Nanobody design against a Sphingomonas PqqD family protein

The starting design is a 121-residue nanobody modelled against a PqqD family protein from Sphingomonas sp. Its CDR3 runs along a target strand, while CDR1 and CDR2 rest on neighboring helices. All structures and binding changes here are computed predictions, with no laboratory measurement behind them.

Target sequence: MPLLGRPGTTREGRNRMLALSSRVVRAHEPLSTEVHGETIMMDSQLGRYVNLDGVATAIWRELAEPIDVATLCDRLQARYAGDSETIRRDVLAFAAQLIENGLVRELD

Starting nanobody: QVQLVESGGGLVQPGGSLRLSCAASGIPIILLRMGWYRQAPGKQRELVARSIFLEEPKYADSVKGRFTISRDNDKSTVYLQMNSLKPEDTAVYYCNIKQNLYFEPPPPDSWGQGTQVTVSS

The predicted pose of the binder on its target:
């Protein structure tokens, strides 16, 4: 597992953006439990407890195995009412937040 | 820090309509759990409508069929469409948000400053 966690820097010094083709997976498997469809987990690598609501929990379940973001969005669209463009944007933003917080990693 | 700005309140006759807006700033990429509450003079604040991403909205019984909550995630804004307004709907309306992911301890809920809705002839 890379220890640096820094986003890749282009020649112009800009961070790479997560894309629909990006493949993502849980960075590790913290001890967790679900209560009323929400997740509570103890992340020993982050040294703190993390809470996910129902939507975040549904996304977290899909990240147990590697998956590209486009496929993740398709699965959410099949189960939830929502406009496709909004789901793609929101899932990309949330996955990026999970990566930023060390809960998810991008595969290369 | 999240900041919430409510707007769209005003004076309206019974049977009229208003649309309230709540714009959130400071969390443009986090999926929001949002709700509308109201407080009439001399009463406690009560839930009116709640929007949870990818779940069906919830409504107080007194407003079902008349009020509709909706959201525009591009603008980080939630709306409350209020139709068939009654004098009993007169109150200050507040929006409230909660984050989808948080570290312990939980952050306090964010509230706006409120917008007055007055329904009278």

Numbering is sequential along each chain rather than by an antibody scheme. The binder's Asn100, Tyr102 and Glu104 make backbone hydrogen bonds with the target's Asp53, Asn51 and Tyr49, respectively. Binder Phe53 and Leu54 cover target Val55, and framework Asp74 forms a salt bridge with target Arg89. Each candidate makes substitutions in the baseline, the best design up to that point.

Candidate 1 combines L31D, L54T and L101I. Binder Leu31 grazes target Val55, Leu54 rests on Val55 and Tyr80, and Leu101 on Leu52 and Phe94. The set likely makes a looser binder than the baseline and is dropped. No reliable pose emerges. Putting charge or polarity against a nonpolar surface may be costly, but no single substitution can be blamed.

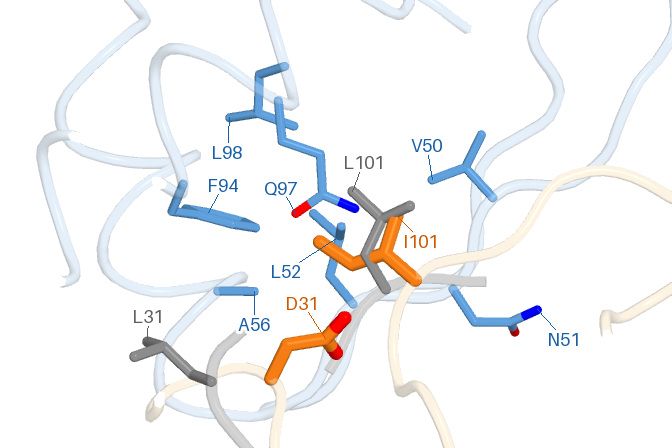
L101I and L31D near target Leu52, Phe94 and Gln97, with old side chains gray, new ones orange and target residues blue. These views use one predicted model apiece and draw its polar contacts as dashes; the text follows the consensus of the predictions, so the two can differ.

Candidate 2 is L101M, replacing the leucine that lies against target Leu52 and Phe94. With it in place, predicted binding rises, and it enters the baseline. Methionine keeps target Leu52 and trades Phe94 for Val50 and Leu98. Its longer, unbranched chain probably follows this hydrophobic groove better.

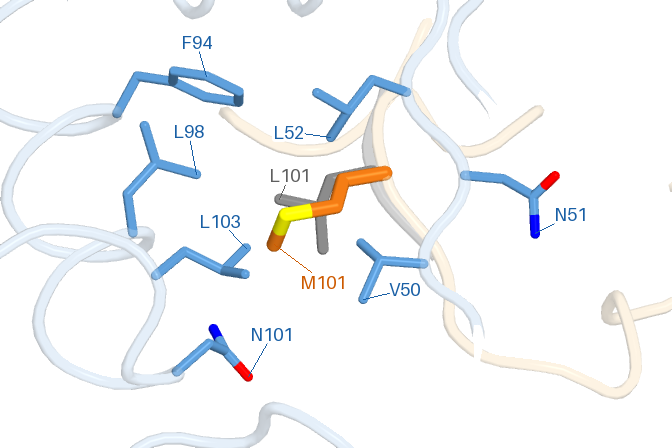
L101M among target Val50, Leu52, Phe94 and Leu98.

Candidate 3 pairs F53Y with E104P. Binder Phe53 touches target Val55, Ile59, Asp90 and Phe94, while Glu104 hydrogen-bonds to Tyr49 and Asn51. I read the pair as a non-event for predicted binding, and the baseline stands. The pose shifts. Tyrosine hydrogen-bonds to target Asp90 but leaves Ile59 and Phe94, and proline, lacking a backbone NH, only leans on Tyr49. New salt bridges to target Glu38 and Arg89 may offset the losses.

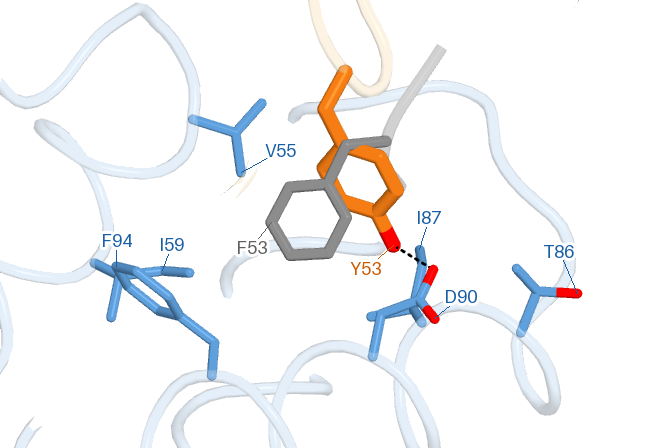
F53Y beside target Val55, Ile59, Asp90 and Phe94.

Candidate 4 is E55P, at a CDR2 glutamate resting on target Tyr80. The binder is predicted to hold the target less avidly, so proline is rejected. The model finds no dependable pose. Proline may force a backbone shape that this loop cannot use.

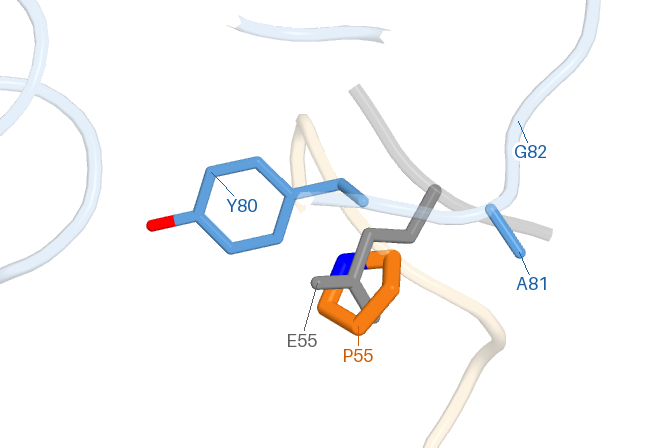
E55P near target Tyr80, Ala81 and Gly82.

Candidate 5 is L31V, shortening a CDR1 residue that now contacts target Phe94 and Gln97. Predicted association is favored over the baseline, and valine is kept. It only brushes target Gln97, while binder Met101 picks up Leu103. The contacts do not clearly explain the gain, though a smaller residue may let its neighbors settle.

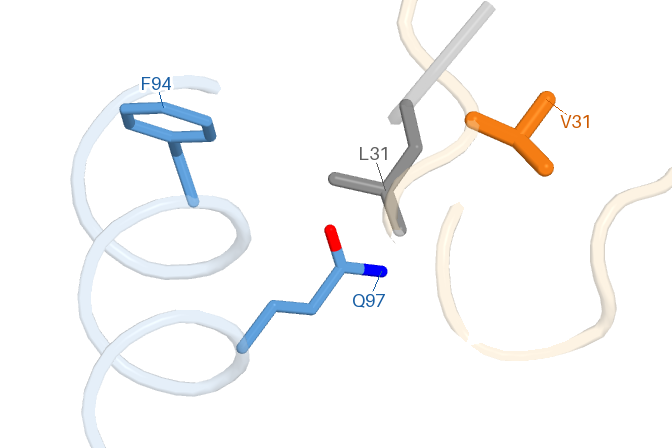
L31V with target Phe94 and Gln97.

Candidate 6 combines L54F, E55M and N100K. Binder Leu54 now sits in a pocket of target Val55, Leu76, Tyr80 and Ile87, its backbone hydrogen-bonded to Gly82 and Asp90. Binder Glu55 touches target Tyr80, and Asn100 hydrogen-bonds to Asp53. The set likely makes a far looser binder and is discarded. Without a credible pose, crowding of the pocket is only one possible cause.

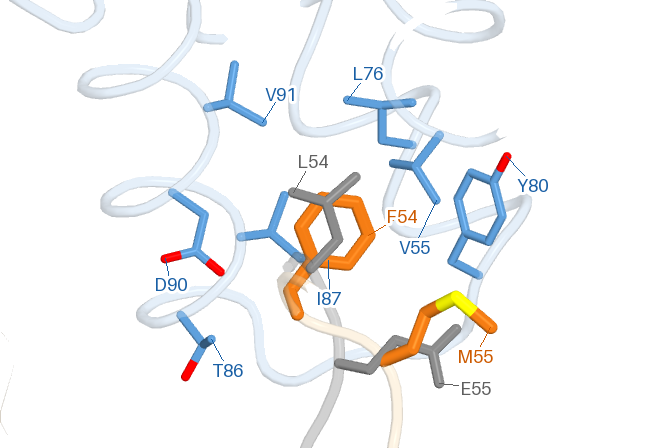
L54F and E55M near target Val55, Leu76, Tyr80 and Ile87.

Candidate 7 combines N100L, P105D and P108R. Binder Asn100 hydrogen-bonds to target Asp53, and neither proline has a lasting contact. With these in place, computed binding rises, and all three are carried forward. Leu100 keeps the backbone bond and adds packing on target Val55, Ala56 and Phe94, while Asp105 and Arg108 make no stable contact here. Covering that nonpolar patch plausibly helps, although removing the prolines could also contribute.

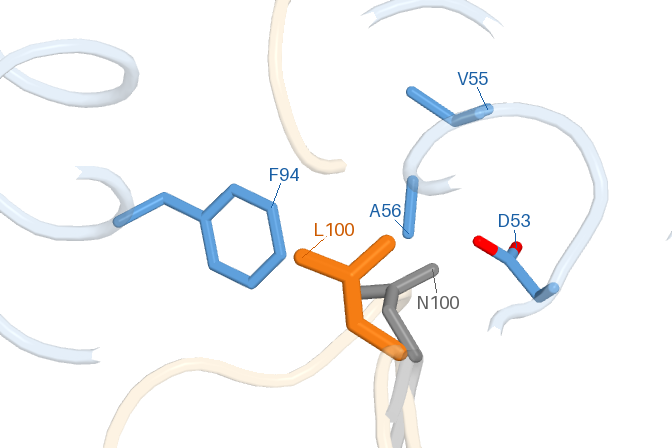
N100L against target Asp53, Val55, Ala56 and Phe94.

Candidate 8 pairs E56G with Y102T. Binder Glu56 touches target Gly82 and hydrogen-bonds to Thr86 and the Asp83 backbone, close to Asp83's like charge. Binder Tyr102 lies on target Asn51 and pairs with its backbone. I count this as a predicted gain, and both join the baseline. Gly56 has no persistent contact, Thr102 keeps the backbone bond, and binder Asp105 and Pro107 now reach target Asn51. Relief of charge repulsion and threonine's preference for strands are both possible reasons.

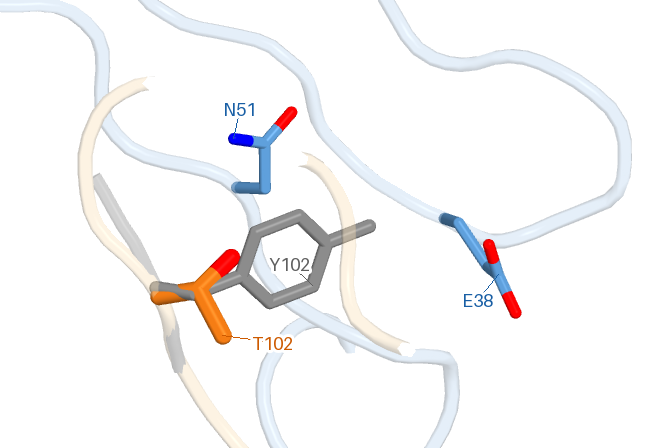
Y102T near target Glu38 and Asn51.

Candidate 9 combines R33D, E55S and P106E. Binder Arg33 has no regular contact, Glu55 rests on target Tyr80, and Pro106 grazes Asn51. The binder is expected to bind more avidly, and this becomes the baseline. Ser55 skims target Ala81, Gly82 and Thr86, while Asp33 and Glu106 make no firm contact. Binder Leu32 takes over target Ala93 and Phe94 from Ile30. The substituted residues' own contacts explain little, so the benefit may be indirect.

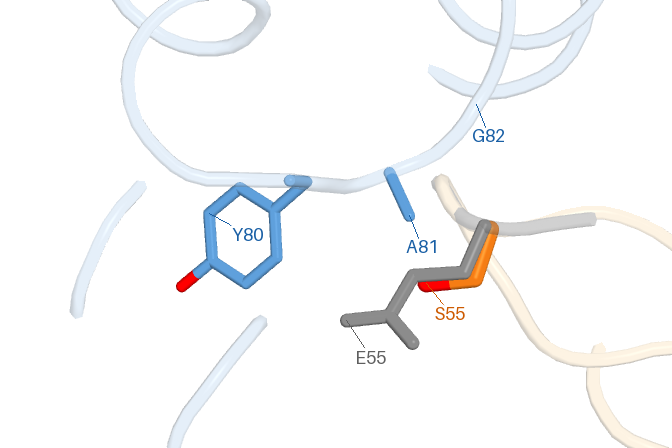
E55S beside target Tyr80, Ala81 and Gly82.

Candidate 10 pairs L100F with T102S. Binder Leu100 packs against target Asp53 and Phe94, and both positions pair with the target backbone. Predicted association is disfavored relative to the baseline, which is retained. The backbone bonds survive, but Phe100 misses target Phe94, and binder Arg71 loses a salt bridge to Asp90. The ring may fit poorly, or serine may support the strand less well.

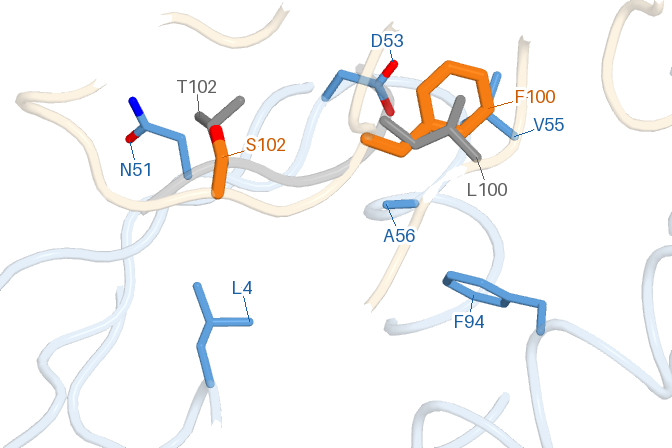
L100F and T102S with target Asn51, Asp53 and Phe94.

Candidate 11 combines L54F, L100M and E104Q. Binder Leu54 fills its pocket, Leu100 covers target Asp53 and Phe94, and Glu104 touches Arg48 and hydrogen-bonds to Tyr49 and Asn51. The set likely yields a much looser binder and is not kept. Met100 and Gln104 preserve their predecessors' contacts. Phe54 extends to target Ile59 and Val91 but loses the backbone bond to Asp90, and binder Phe53 leaves target Phe94. The ring may be displacing its neighbors.

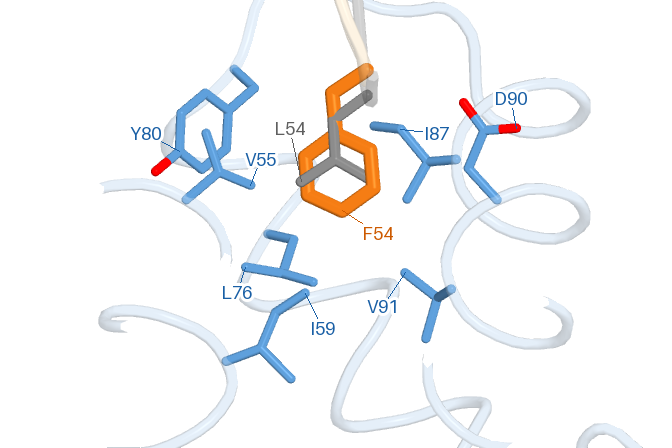
L54F among target Val55, Ile59, Leu76, Tyr80, Ile87 and Val91.

Candidate 12 combines L54Y, G56Q and L100K. Binder Leu54 occupies the pocket, Gly56 just reaches target Thr86, and Leu100 lies on Asp53 and Phe94. With these in place, predicted binding falls sharply, so none is adopted. Tyr54 hydrogen-bonds to target Asp90 but gives up Leu76 and both backbone bonds, and Gln56 finds no partner. Lys100 gains a salt bridge with target Asp90, which apparently cannot make up for the losses.

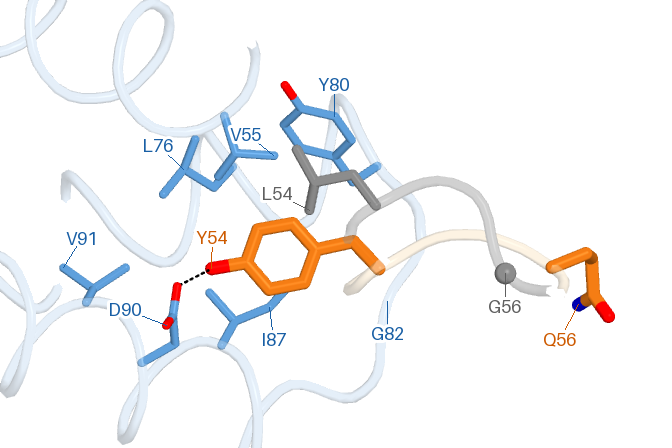
L54Y and G56Q near target Tyr80, Gly82 and Asp90, with the old binder laid onto the new pose.

Candidate 13 combines I30T, S55N and E104W. Binder Ile30 hydrogen-bonds through its backbone to target Gln97, Ser55 skims the Ala81 loop, and Glu104 holds Arg48, Tyr49 and Asn51. I see a large predicted loss here, and the baseline is unchanged. Thr30 hydrogen-bonds to target Gln97 and Asn55 to Ala81, but Trp104 loses all steady contact. Release of the strand's end may contribute, though candidate 3 gave up hydrogen bonds there without a net predicted cost.

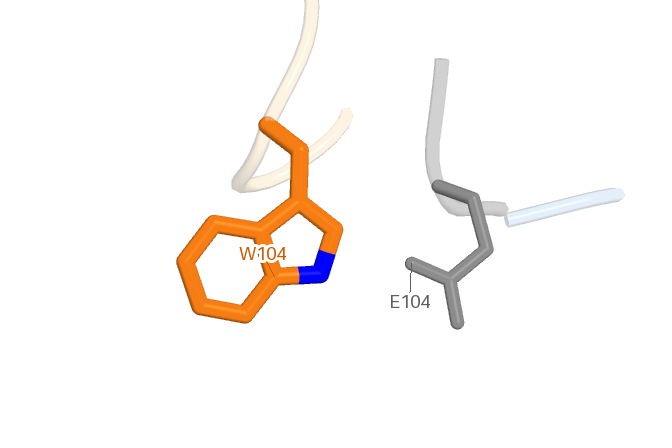
E104W, with the old binder laid onto the new pose and no target residue close enough to draw.

Candidate 14 combines L32M, L54W and M101I. Binder Leu32 touches target Ala93 and Phe94, Leu54 holds the pocket, and Met101 contacts Val50, Leu52, Leu98 and Asn101. The binder is predicted to bind far less avidly and is set aside. Met32 disengages, Trp54 loses the bond to target Gly82, and Ile101 trades Leu98 and Asn101 for Phe94. An oversized ring and a shorter reach along the groove could both matter.

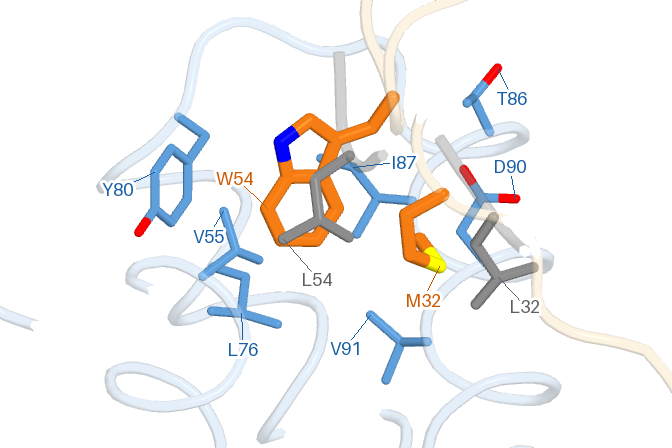
L54W and L32M with target Val55, Leu76, Tyr80, Ile87 and Asp90.

Candidate 15 pairs L100G with R108K. Binder Leu100 covers target Asp53 and Phe94, while Arg108 now touches Asp53 and forms a salt bridge with Glu38. Computed association is disfavored relative to the baseline, so both are dropped. The backbone bond at 100 and the salt bridge persist, but both positions lose their packing, which probably accounts for the decline.

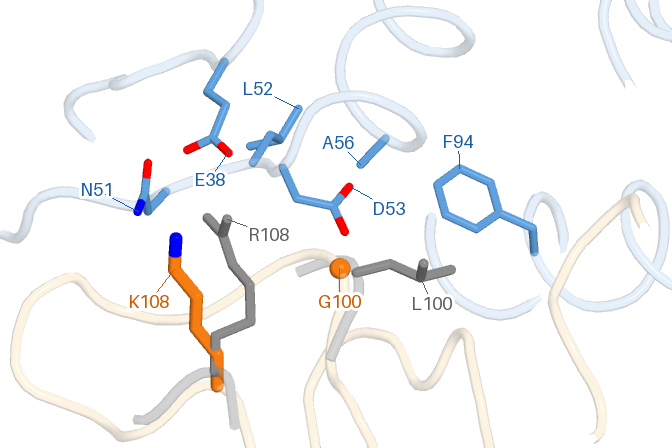
L100G and R108K near target Glu38, Asp53 and Phe94.

Candidate 16 is L32S, at the leucine lying on target Ala93 and Phe94. It likely makes the binder neither tighter nor looser, and leucine stays. Serine has no lasting contact, but binder Ile30 moves onto target Ala93, and Val31 onto Ala93 and Phe94. CDR1 seems able to cover this patch in several ways.

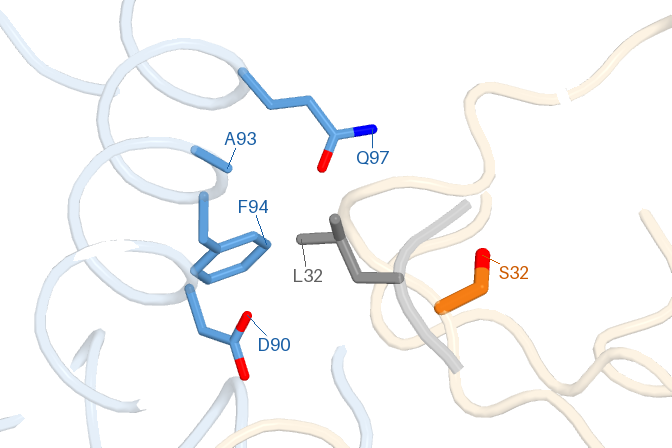
L32S beside target Ala93, Phe94 and Gln97.

Candidate 17 is L54F alone, replacing the leucine held among target Val55, Leu76, Tyr80 and Ile87. With it in place, predicted binding falls steeply, and it is rejected. The ring adds target Ile59 and Val91, yet the backbone bond to Asp90 goes, as do CDR1 contacts made by Ile30 and Leu32. Extra bulk seems to unseat the loops, and this substitution could by itself account for candidates 6 and 11.

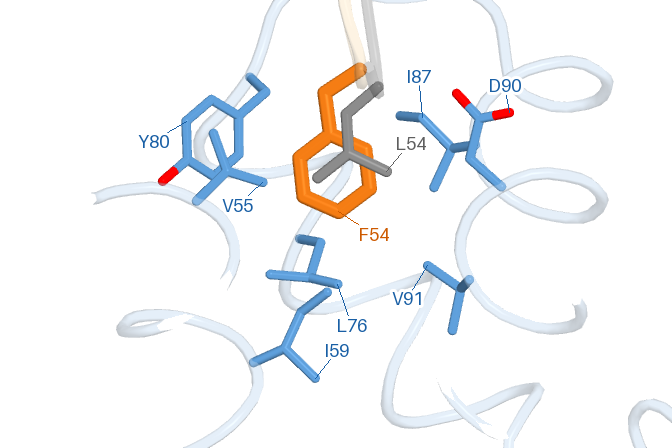
L54F with target Val55, Ile59, Leu76, Tyr80, Asp90 and Val91.

Candidate 18 combines L54G, M101F and T102L. Binder Leu54 fills the pocket, Met101 lines the groove, and Thr102 pairs with target Asn51. To my eye this is a heavy predicted loss, and the baseline holds. No trustworthy pose results. An emptied pocket is a plausible cause, but it cannot be separated from the CDR3 substitutions.

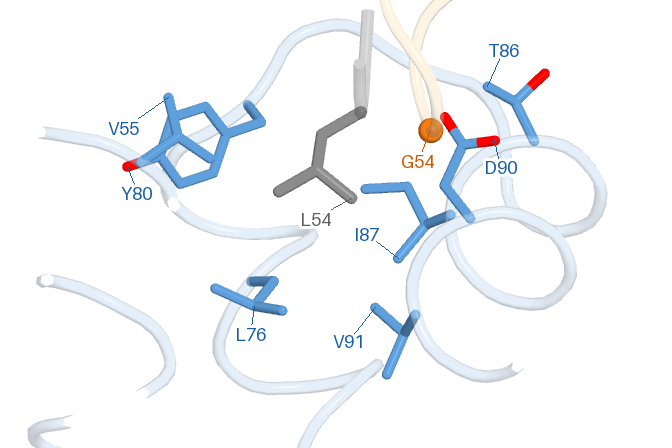
L54G near target Val55, Leu76, Tyr80 and Ile87, with the variant laid onto the earlier design's pose.

Candidate 19 is L54Y alone, at the leucine that fills the pocket and bonds through its backbone to target Gly82 and Asp90. The binder is expected to bind much less avidly, so leucine remains. Tyrosine retains only target Val55 and Tyr80 and loses both backbone bonds. Its size and hydroxyl probably keep it from seating, which could also explain candidate 12.

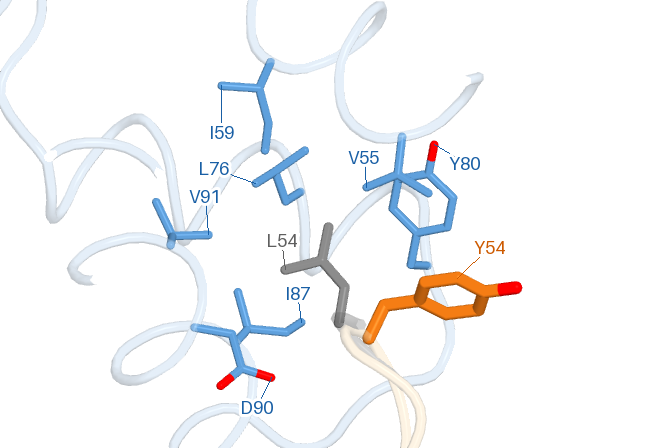
L54Y beside target Val55, Leu76, Tyr80 and Ile87.

The best design overall is candidate 9, carrying L31V, R33D, E55S, E56G, N100L, L101M, Y102T, P105D, P106E and P108R. It is predicted to bind far better than the start, with a confidently modelled interface.

Final nanobody: QVQLVESGGGLVQPGGSLRLSCAASGIPIIVLDMGWYRQAPGKQRELVARSIFLSGPKYADSVKGRFTISRDNDKSTVYLQMNSLKPEDTAVYYCNIKQLMTFEDEPRDSWGQGTQVTVSS

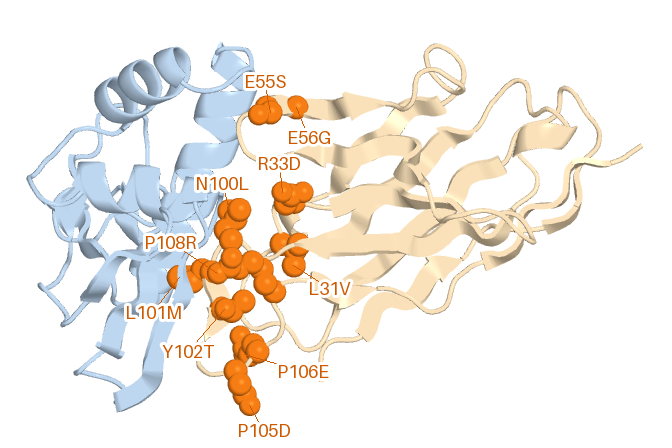
The whole final complex, with the target pale blue, the binder pale orange and side chains that differ from the start as orange spheres.

The predictions favor a binder that fills the target's Val55, Leu76, Tyr80 and Ile87 pocket with leucine at position 54 while keeping backbone bonds to Gly82 and Asp90. Phenylalanine and tyrosine there are each strongly disfavored, and threonine, glycine and tryptophan appear only in losing combinations. Next door, binder Phe53 covers target Val55, Ile59 and Phe94.

In CDR3, they favor backbone pairing with target Asp53, Asn51 and Tyr49 through binder positions 100, 102 and 104, and a long, flexible hydrophobic side chain, methionine, at 101 against target Val50, Leu52 and Leu98. Binder Phe103 adds packing on target Arg48, Val50 and Asn101. Aliphatic Leu100, compact Thr102 and an Arg108 facing target Glu38 are supported only as parts of combinations.

At the edges, the models prefer valine to leucine at binder position 31, tolerate serine at 32 and accept small residues at 55 and 56. They argue against proline at 55, and against adding bulk at 54 for the sake of extra packing at the expense of backbone hydrogen bonds.